Binder design against the [NiFe]-hydrogenase assembly chaperone HybE

The target is HybE from Betaproteobacteria: MHAENPAARIKAVFRRIHVERMAGLPLLNPALEVAAVGFSRHSDDWRGVLVTPWGINLLLLPAVEDWPVPPPLERAFRQYPAGSFAFLPNHEEGLGDYLACPLISDMKPFADQETALATARACLIALDIAPGQTPADAPGAPDSLERRRFLLRGMKE

The starting design is a minibinder of 84 residues: MKYKELYNKGKEFLKENLPGIDDDFVKDILNKAILLILLYGSREYKEEMVKELIEVAKKYGKTSKKVKIVISELLDYFFELLDQ

The predicted pose of the binder on its target:
């Protein structure tokens, strides 16, 4: 349970994972670094987007005690205006239990960190926009509509 | 364990069990397998990981029964290494 915004702790834990587990892997995009984007409270969850050299993931962390974690082989679901999102349970030392929903797994197209961050912000905006609404896109987020369509399709998995 | 070691051992495993396979297929399978291990975190999700790796193999036209078996064995090998 996190009484305060866990963004700094998430960043520290995933920077450690980068150095201690992921270093040297060819899948890493060397132009990118770990960033915790837009973490804020949504009901019982701390919700935000984690950017890493190996992927962009929507994360939920506990904002309350007695936060349900699904048993093995099951997924947790959250309903957002954009639709239903399926999350996998996970655990990391220094962070505890959390839920992860992969958003982007191929990080090679990102030329720099600023583009990855813009994409993460666009993903967050897209979660809270119902299908058929006109999104409020930020300037310089060239694939936000395509990311929203990707997110909607990925919800069935 | 450093996942670079997993990658290198997995590369040898795939080339031994699928001789003549192209390097891009090997790279994409290994990259995906490592991401799935990190995402799922547990061998209990092996069948889900196998399904996702088979989808990668389909993009390369690799749909044979032998490829599917080798993918399943690769994950078993990775989890054995991680238990050490």
């Amino acid at each position: 349970m996190h009484a305060e915004n866990p963004a700094a702790r998430i960043k520290a834990v995933f920077r450690r994972i980068h150095v201690e587990r992921m270093a040297g892997l060819p899948l890493l995009n060397p132009a990118l670094e770990v960033a915790a984007v837009g973490f804020s409270r949504h009901s019982d969850d701390w919700r935000g987007v984690l950017v890493t050299p190996w992927g962009i993931n929507l994360l939920l962390l506990p904002a309350v005690e007695d936060w349900p974690v699904p048993p093995p082989l099951e997924r947790a679901f959250r309903q957002y205006p954009a639709g239903s999102f399926a999350f996998l349970p996970n655990h990391e030392e220094g962070l505890g239990d959390y839920l992860a929903c992969p958003l982007i797994s191929d990080m090679k197209p990102f030329a720099d960190q600023e583009t990855a961050l813009a994409t993460a912000r666009a993903c967050l905006i897209a979660l809270d926009i119902a299908p058929g609404q006109t999104p409020a896109d930020a300037p310089g987020a060239p694939d936000s509509l395509e990311r929203r369509r990707f997110l909607l399709r990925g919800m069935k998995e | 364990m450093k996942y670079k070691e997993l990658y290198n051992k997995g590369k040898e495993f795939l080339k031994e069990n699928l001789p003549g396979i192209d390097d891009d297929f090997v790279k994409d399978i290994l990259n995906k397998a490592i991401l799935l291990i990190l995402l799922y975190g547990s061998r209990e999700y092996k069948e889900e990981m196998v399904k996702e790796l088979i989808e990668v193999a389909k993009k390369y036209g690799k749909t044979s029964k032998k490829v599917k078996i080798v993918i399943s064995e690769l994950l078993d090998y990775f989890f054995e290494l991680l238990d050490q």

All structures and outcomes here are computed predictions, not measurements, and real binding may differ.

1. Q: Binder Tyr7, in the first helix, rests against target Leu25 and Pro26. What happens when p.Tyr7Phe removes its hydroxyl? A: The mutant comes out far behind in the prediction, and the starting design remains the current lead. It cannot be placed reliably on the target, so there are no new contacts to interpret. A polar group may be useful here, though that is only an inference.

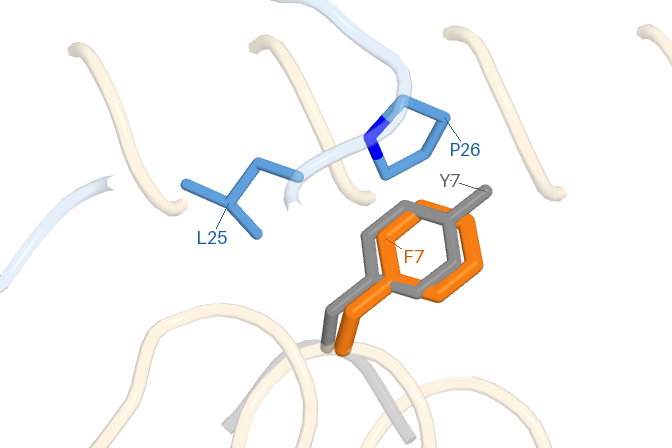
The p.Tyr7Phe mutant is overlaid on the earlier pose, with the old side chain gray, the new one orange, and target Leu25 and Pro26 blue. Dashes in these pictures mark polar contacts in a single prediction; the discussion ignores those that don't recur across predictions.

2. Q: Binder Lys32, in the second helix, only grazes target Ser105. How does an aromatic ring fare here, in p.Lys32Tyr? A: The calculation strongly disfavors it, and the current lead stands. No dependable arrangement of the complex emerges. The faint original contact does not explain so large an effect.

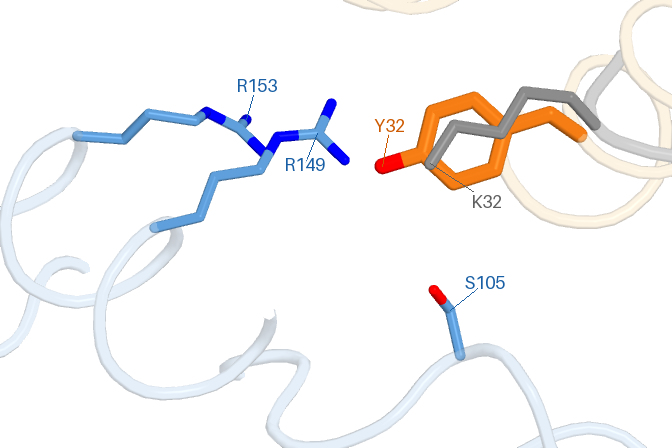
The edit p.Lys32Tyr is shown with target Ser105, Arg149 and Arg153.

3. Q: Met1, in the binder's opening loop, brushes target Glu20 and Arg21. What does the bulkier side chain of p.Met1Trp do? A: This mutant underperforms the current lead by a wide margin in silico and is dropped. Its position on the target is uncertain, leaving no contacts from which to draw a reason.

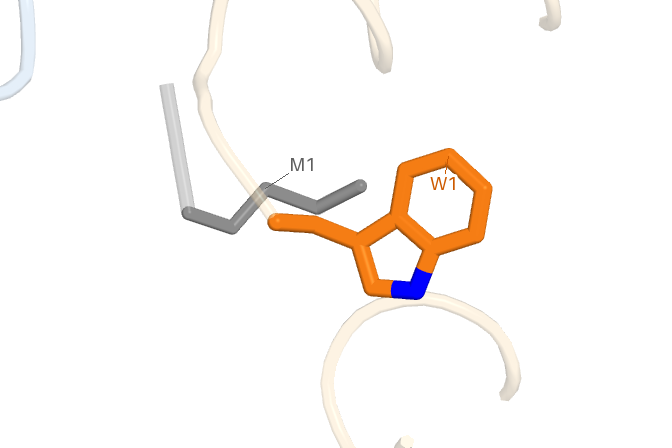
The edit p.Met1Trp is shown, with no target residue near enough to draw.

4. Q: The edit p.Met1Gln puts a polar amide in place of the same binder methionine, beside target Glu20 and Arg21. How does it compare with the current lead? A: It is predicted to be very damaging and is not kept. Again the model finds no trustworthy placement. Since both an aromatic and a polar replacement fall behind, methionine may contribute something that its light contacts do not reveal.

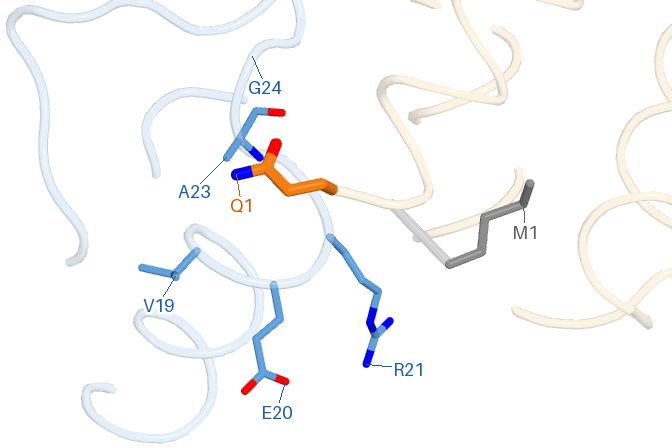
The p.Met1Gln mutant is overlaid on the earlier pose, beside target Val19, Glu20, Arg21, Ala23 and Gly24.

5. Q: Binder Leu39, in the second helix, lies against target Leu88 and Pro102, while its backbone hydrogen-bonds to target Asn90. What follows from p.Leu39Gln? A: The mutant comes out far ahead in the prediction and becomes the current lead. Gln39 keeps the backbone bond and the Pro102 contact but loses Leu88. An amide may suit the partly polar surroundings better than leucine, although no added contact accounts for the gain.

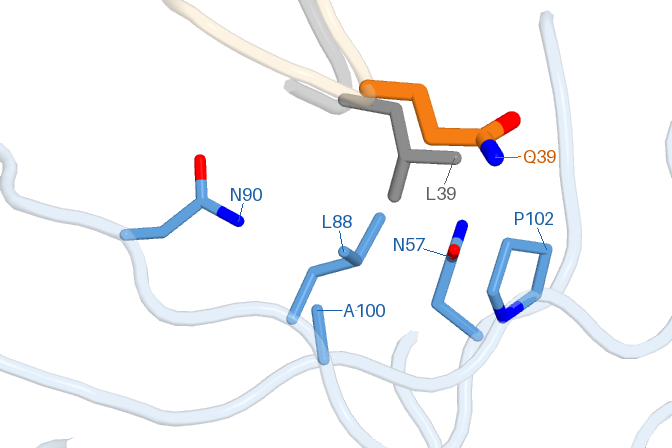
The edit p.Leu39Gln appears among target Asn57, Leu88, Asn90, Ala100 and Pro102.

6. Q: Next door in that helix, binder Leu38 makes hydrophobic contact with target Met22 and Trp54. What is the effect of p.Leu38Gln? A: It greatly outperforms the current lead in silico and is carried forward. Gln38 gives up Trp54, stays against Met22 and forms a hydrogen bond to target Arg21, while binder Ile34 regains contact with target Leu27. The benefit probably comes in part from the amide oxygen, which can accept a hydrogen bond from arginine as a leucine side chain cannot.

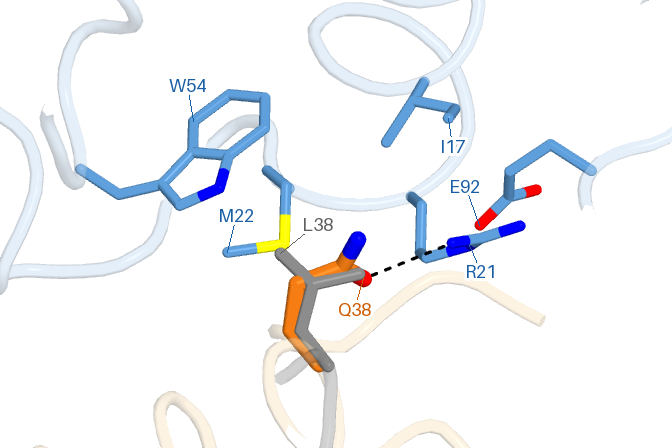
The edit p.Leu38Gln is drawn with target Ile17, Arg21, Met22, Trp54 and Glu92.

7. Q: Binder Glu44, in the loop after the second helix, touches target Pro72 and Leu73. Does shortening it with p.Glu44Ala matter? A: The edit is predicted to be tolerated, with no real gain, so the current lead is unchanged. Ala44 still reaches Leu73 but not Pro72. Neither the negative charge nor the long side chain appears essential.

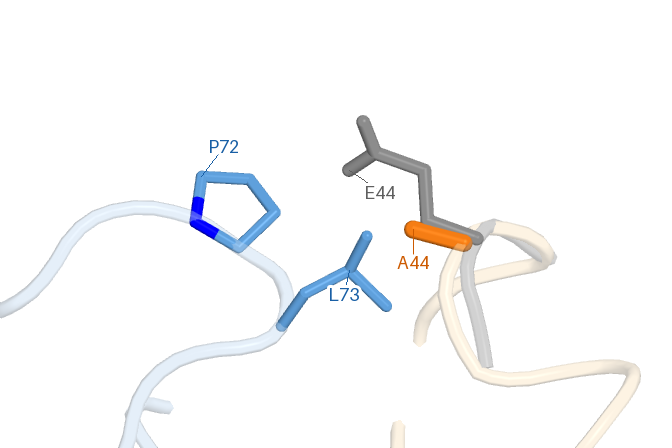
The edit p.Glu44Ala is shown beside target Pro72 and Leu73.

8. Q: In the current lead, Gln39 of the second helix leans on target Pro102. What if p.Gln39Lys introduces a positive charge? A: The mutant is disfavored by the calculation, and glutamine stays. Lys39 touches both Leu88 and Pro102 of the target, as leucine did, so reaching Leu88 is not sufficient. The site seems to prefer a neutral polar group, perhaps because a charge is costly beside these nonpolar residues.

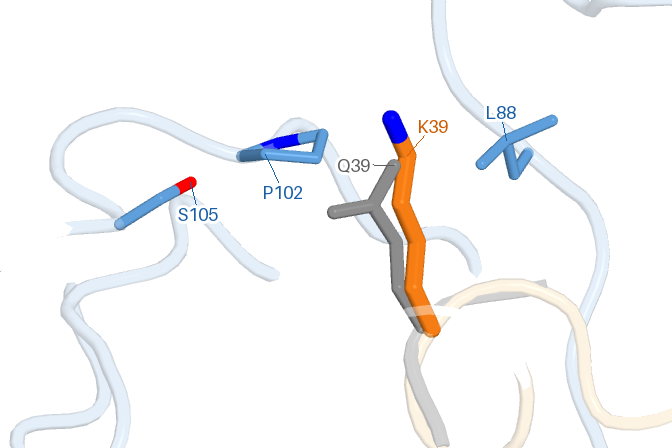
The edit p.Gln39Lys appears with target Leu88, Pro102 and Ser105.

9. Q: Binder Gly41, in the loop just past the second helix, makes only glancing contact with target Asn90. What comes of adding a side chain with p.Gly41Gln? A: The edit is predicted to be advantageous, and this mutant becomes the current lead. Gln41 lies along Asn90 and hydrogen-bonds to target Glu92 and the backbone of target His91. Elsewhere, binder Gln39 picks up target Leu88, and binder Gln38 loses target Met22. The likely reason for the gain is that glutamine reaches polar partners on the target strand that are beyond glycine's range.

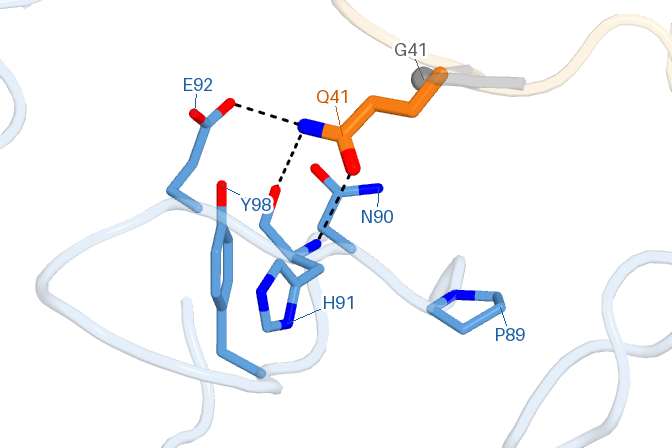
The edit p.Gly41Gln is drawn with target Pro89, Asn90, His91, Glu92 and Tyr98.

10. Q: Binder Ala33, in the second helix, has no consistent contact with the target. How does p.Ala33Leu fare? A: It comes out level with the current lead in the prediction and is not adopted. Leu33 also finds no lasting partner on the target, which probably explains why the extra hydrophobic bulk brings nothing.

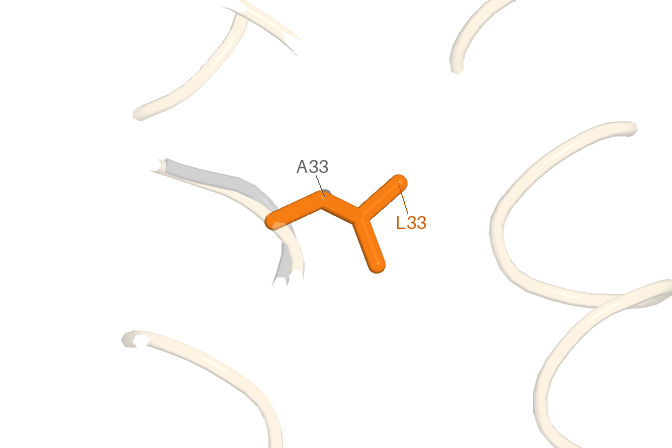
The edit p.Ala33Leu is shown, with no target residue within drawing range.

11. Q: Binder Glu48, in the third helix, forms a salt bridge with target Arg75. What happens when p.Glu48Ala removes the charge? A: The calculation rates the two designs about equally, and the current lead keeps its glutamate. Ala48 loses the bridge and makes no regular target contact. The ion pair may be worth little overall, as is common when water competes for both charges.

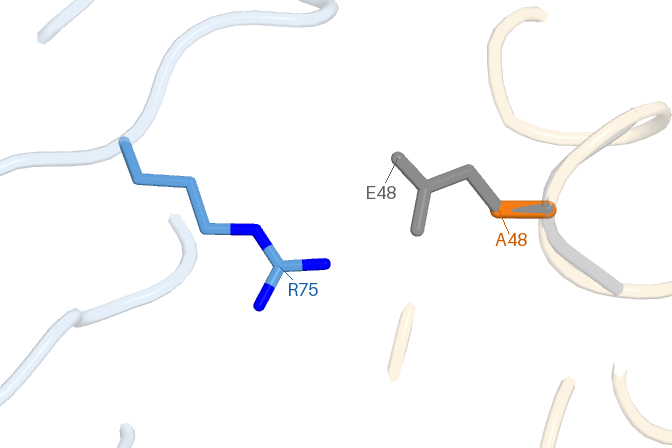
The edit p.Glu48Ala is shown with target Arg75.

12. Q: Binder Tyr7 still sits in the first helix against target Leu25 and Pro26. What does p.Tyr7Glu do? A: The mutant performs about as well as the current lead in silico and does not replace it. Glu7 keeps both contacts, though binder Lys4 no longer nestles against target Gly24. Glutamate and tyrosine both offer a carbon surface with a polar tip, and phenylalanine lacks that tip, which might explain the difference. However, phenylalanine was tried in the starting design, which may simply be more fragile.

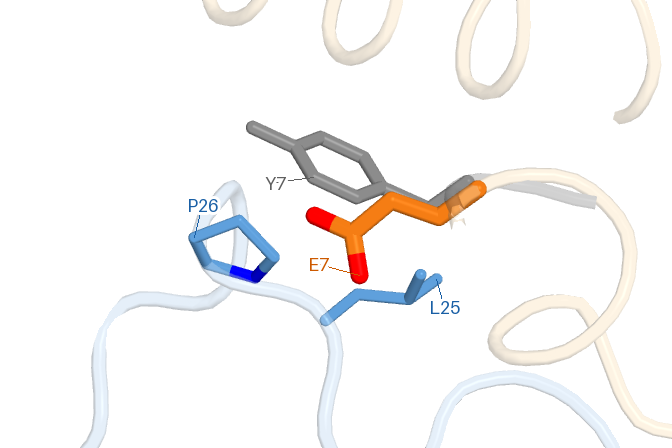
The edit p.Tyr7Glu appears beside target Leu25 and Pro26.

13. Q: Binder loop residue Glu44 now contacts target Pro72. How does the large ring of p.Glu44Tyr affect the design? A: The prediction is essentially unchanged, and so the current lead stays. Tyr44 covers both Pro72 and Leu73 of the target. Together with the alanine result, this suggests a permissive position where extra contact adds little.

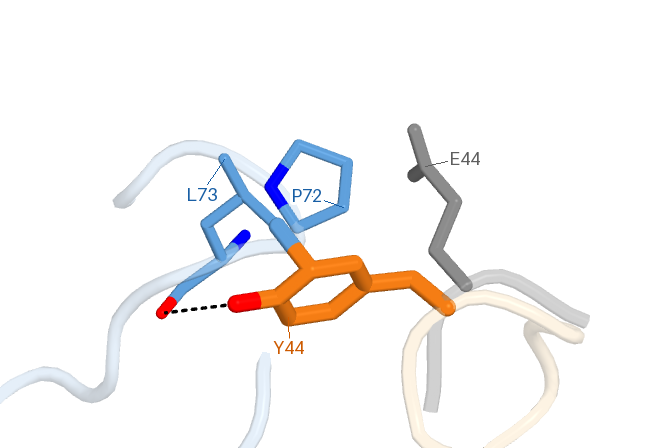
The edit p.Glu44Tyr is drawn with target Pro72 and Leu73.

14. Q: Binder Tyr3, in the first helix, fits against target Arg21, Met22 and Leu25, and its backbone hydrogen-bonds to that of Arg21. What is the result of p.Tyr3Asp? A: The mutant falls far behind the current lead in the prediction and is discarded. Asp3 retains the same partners and the backbone bond. However, binder Lys4 loses both its hydrogen bond and its packing with target Gly24, and binder Leu35 loses target Leu27. A short, charged side chain probably covers this largely hydrophobic patch poorly, loosening other parts of the interface.

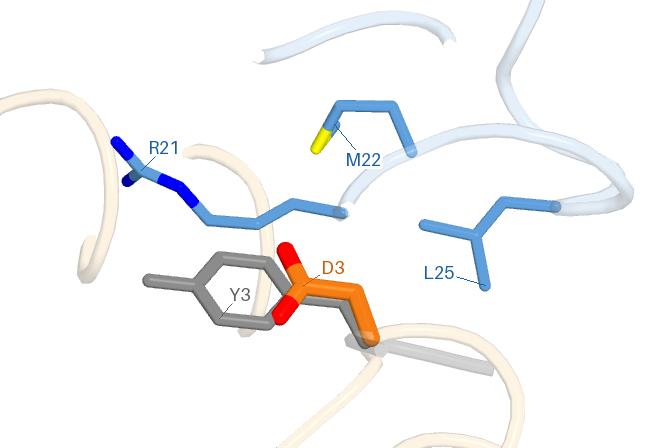
The edit p.Tyr3Asp is shown with target Arg21, Met22 and Leu25.

15. Q: Lys2, in the binder's opening loop, hydrogen-bonds to the backbone of target Val19. What changes with p.Lys2Gln? A: The edit is neutral in the calculation and is not carried forward. Gln2 loses the bond and merely skims target Glu20 and Arg21, so that bond seems to contribute little.

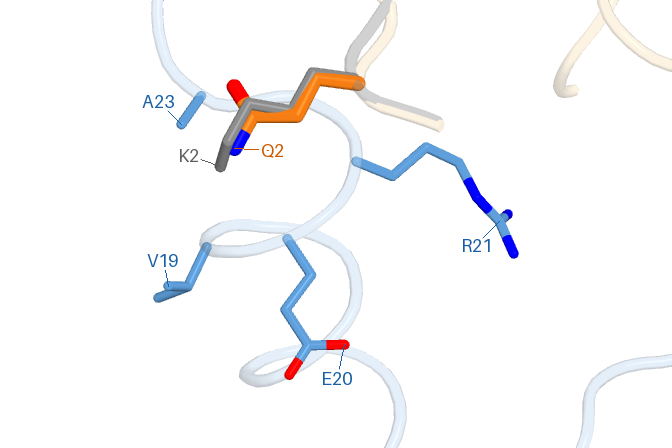
The edit p.Lys2Gln appears with target Val19, Glu20, Arg21 and Ala23.

The best design overall combines p.Leu39Gln, p.Leu38Gln and p.Gly41Gln: MKYKELYNKGKEFLKENLPGIDDDFVKDILNKAILLIQQYQSREYKEEMVKELIEVAKKYGKTSKKVKIVISELLDYFFELLDQ

It comes out far ahead of the starting design in the prediction, and its interface is modelled with confidence.

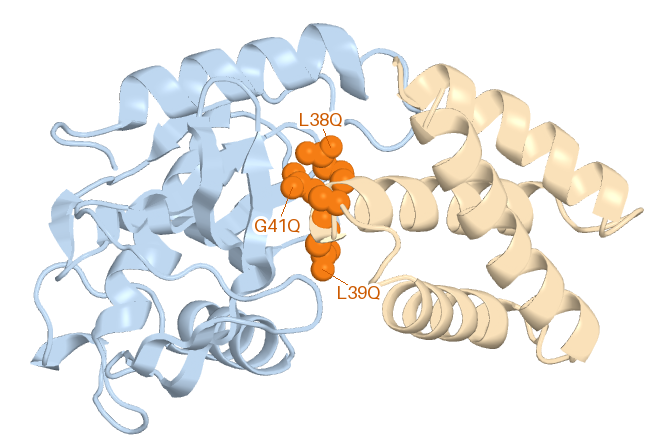
The final complex is shown with the target pale blue, the binder pale orange, and side chains that differ from the start as orange spheres.

Against HybE, the predictions favor neutral polar side chains around the end of the binder's second helix. Glutamine at position 38 hydrogen-bonds to target Arg21. At 39, beside target Leu88 and Pro102, glutamine is preferred to both leucine and lysine, and at 41 it engages the target strand from Asn90 to Glu92.

They also favor keeping the aromatic binder Tyr3 against target Arg21, Met22 and Leu25. Binder Ile34 and Leu35 together cover target Leu25, Leu27 and Trp54, and binder Tyr40 and Tyr45 meet target Leu88, although no edit tests these four. Binder position 7 may need a carbon surface with a polar tip. Binder positions 2, 33, 44 and 48 accept the replacements tried, without benefit.

The calculations argue against aspartate at binder position 3 and lysine at 39. In the starting design, at least, they also disfavor phenylalanine at 7, tyrosine at 32, and tryptophan or glutamine at 1, so a residue with little target contact is not necessarily safe to change.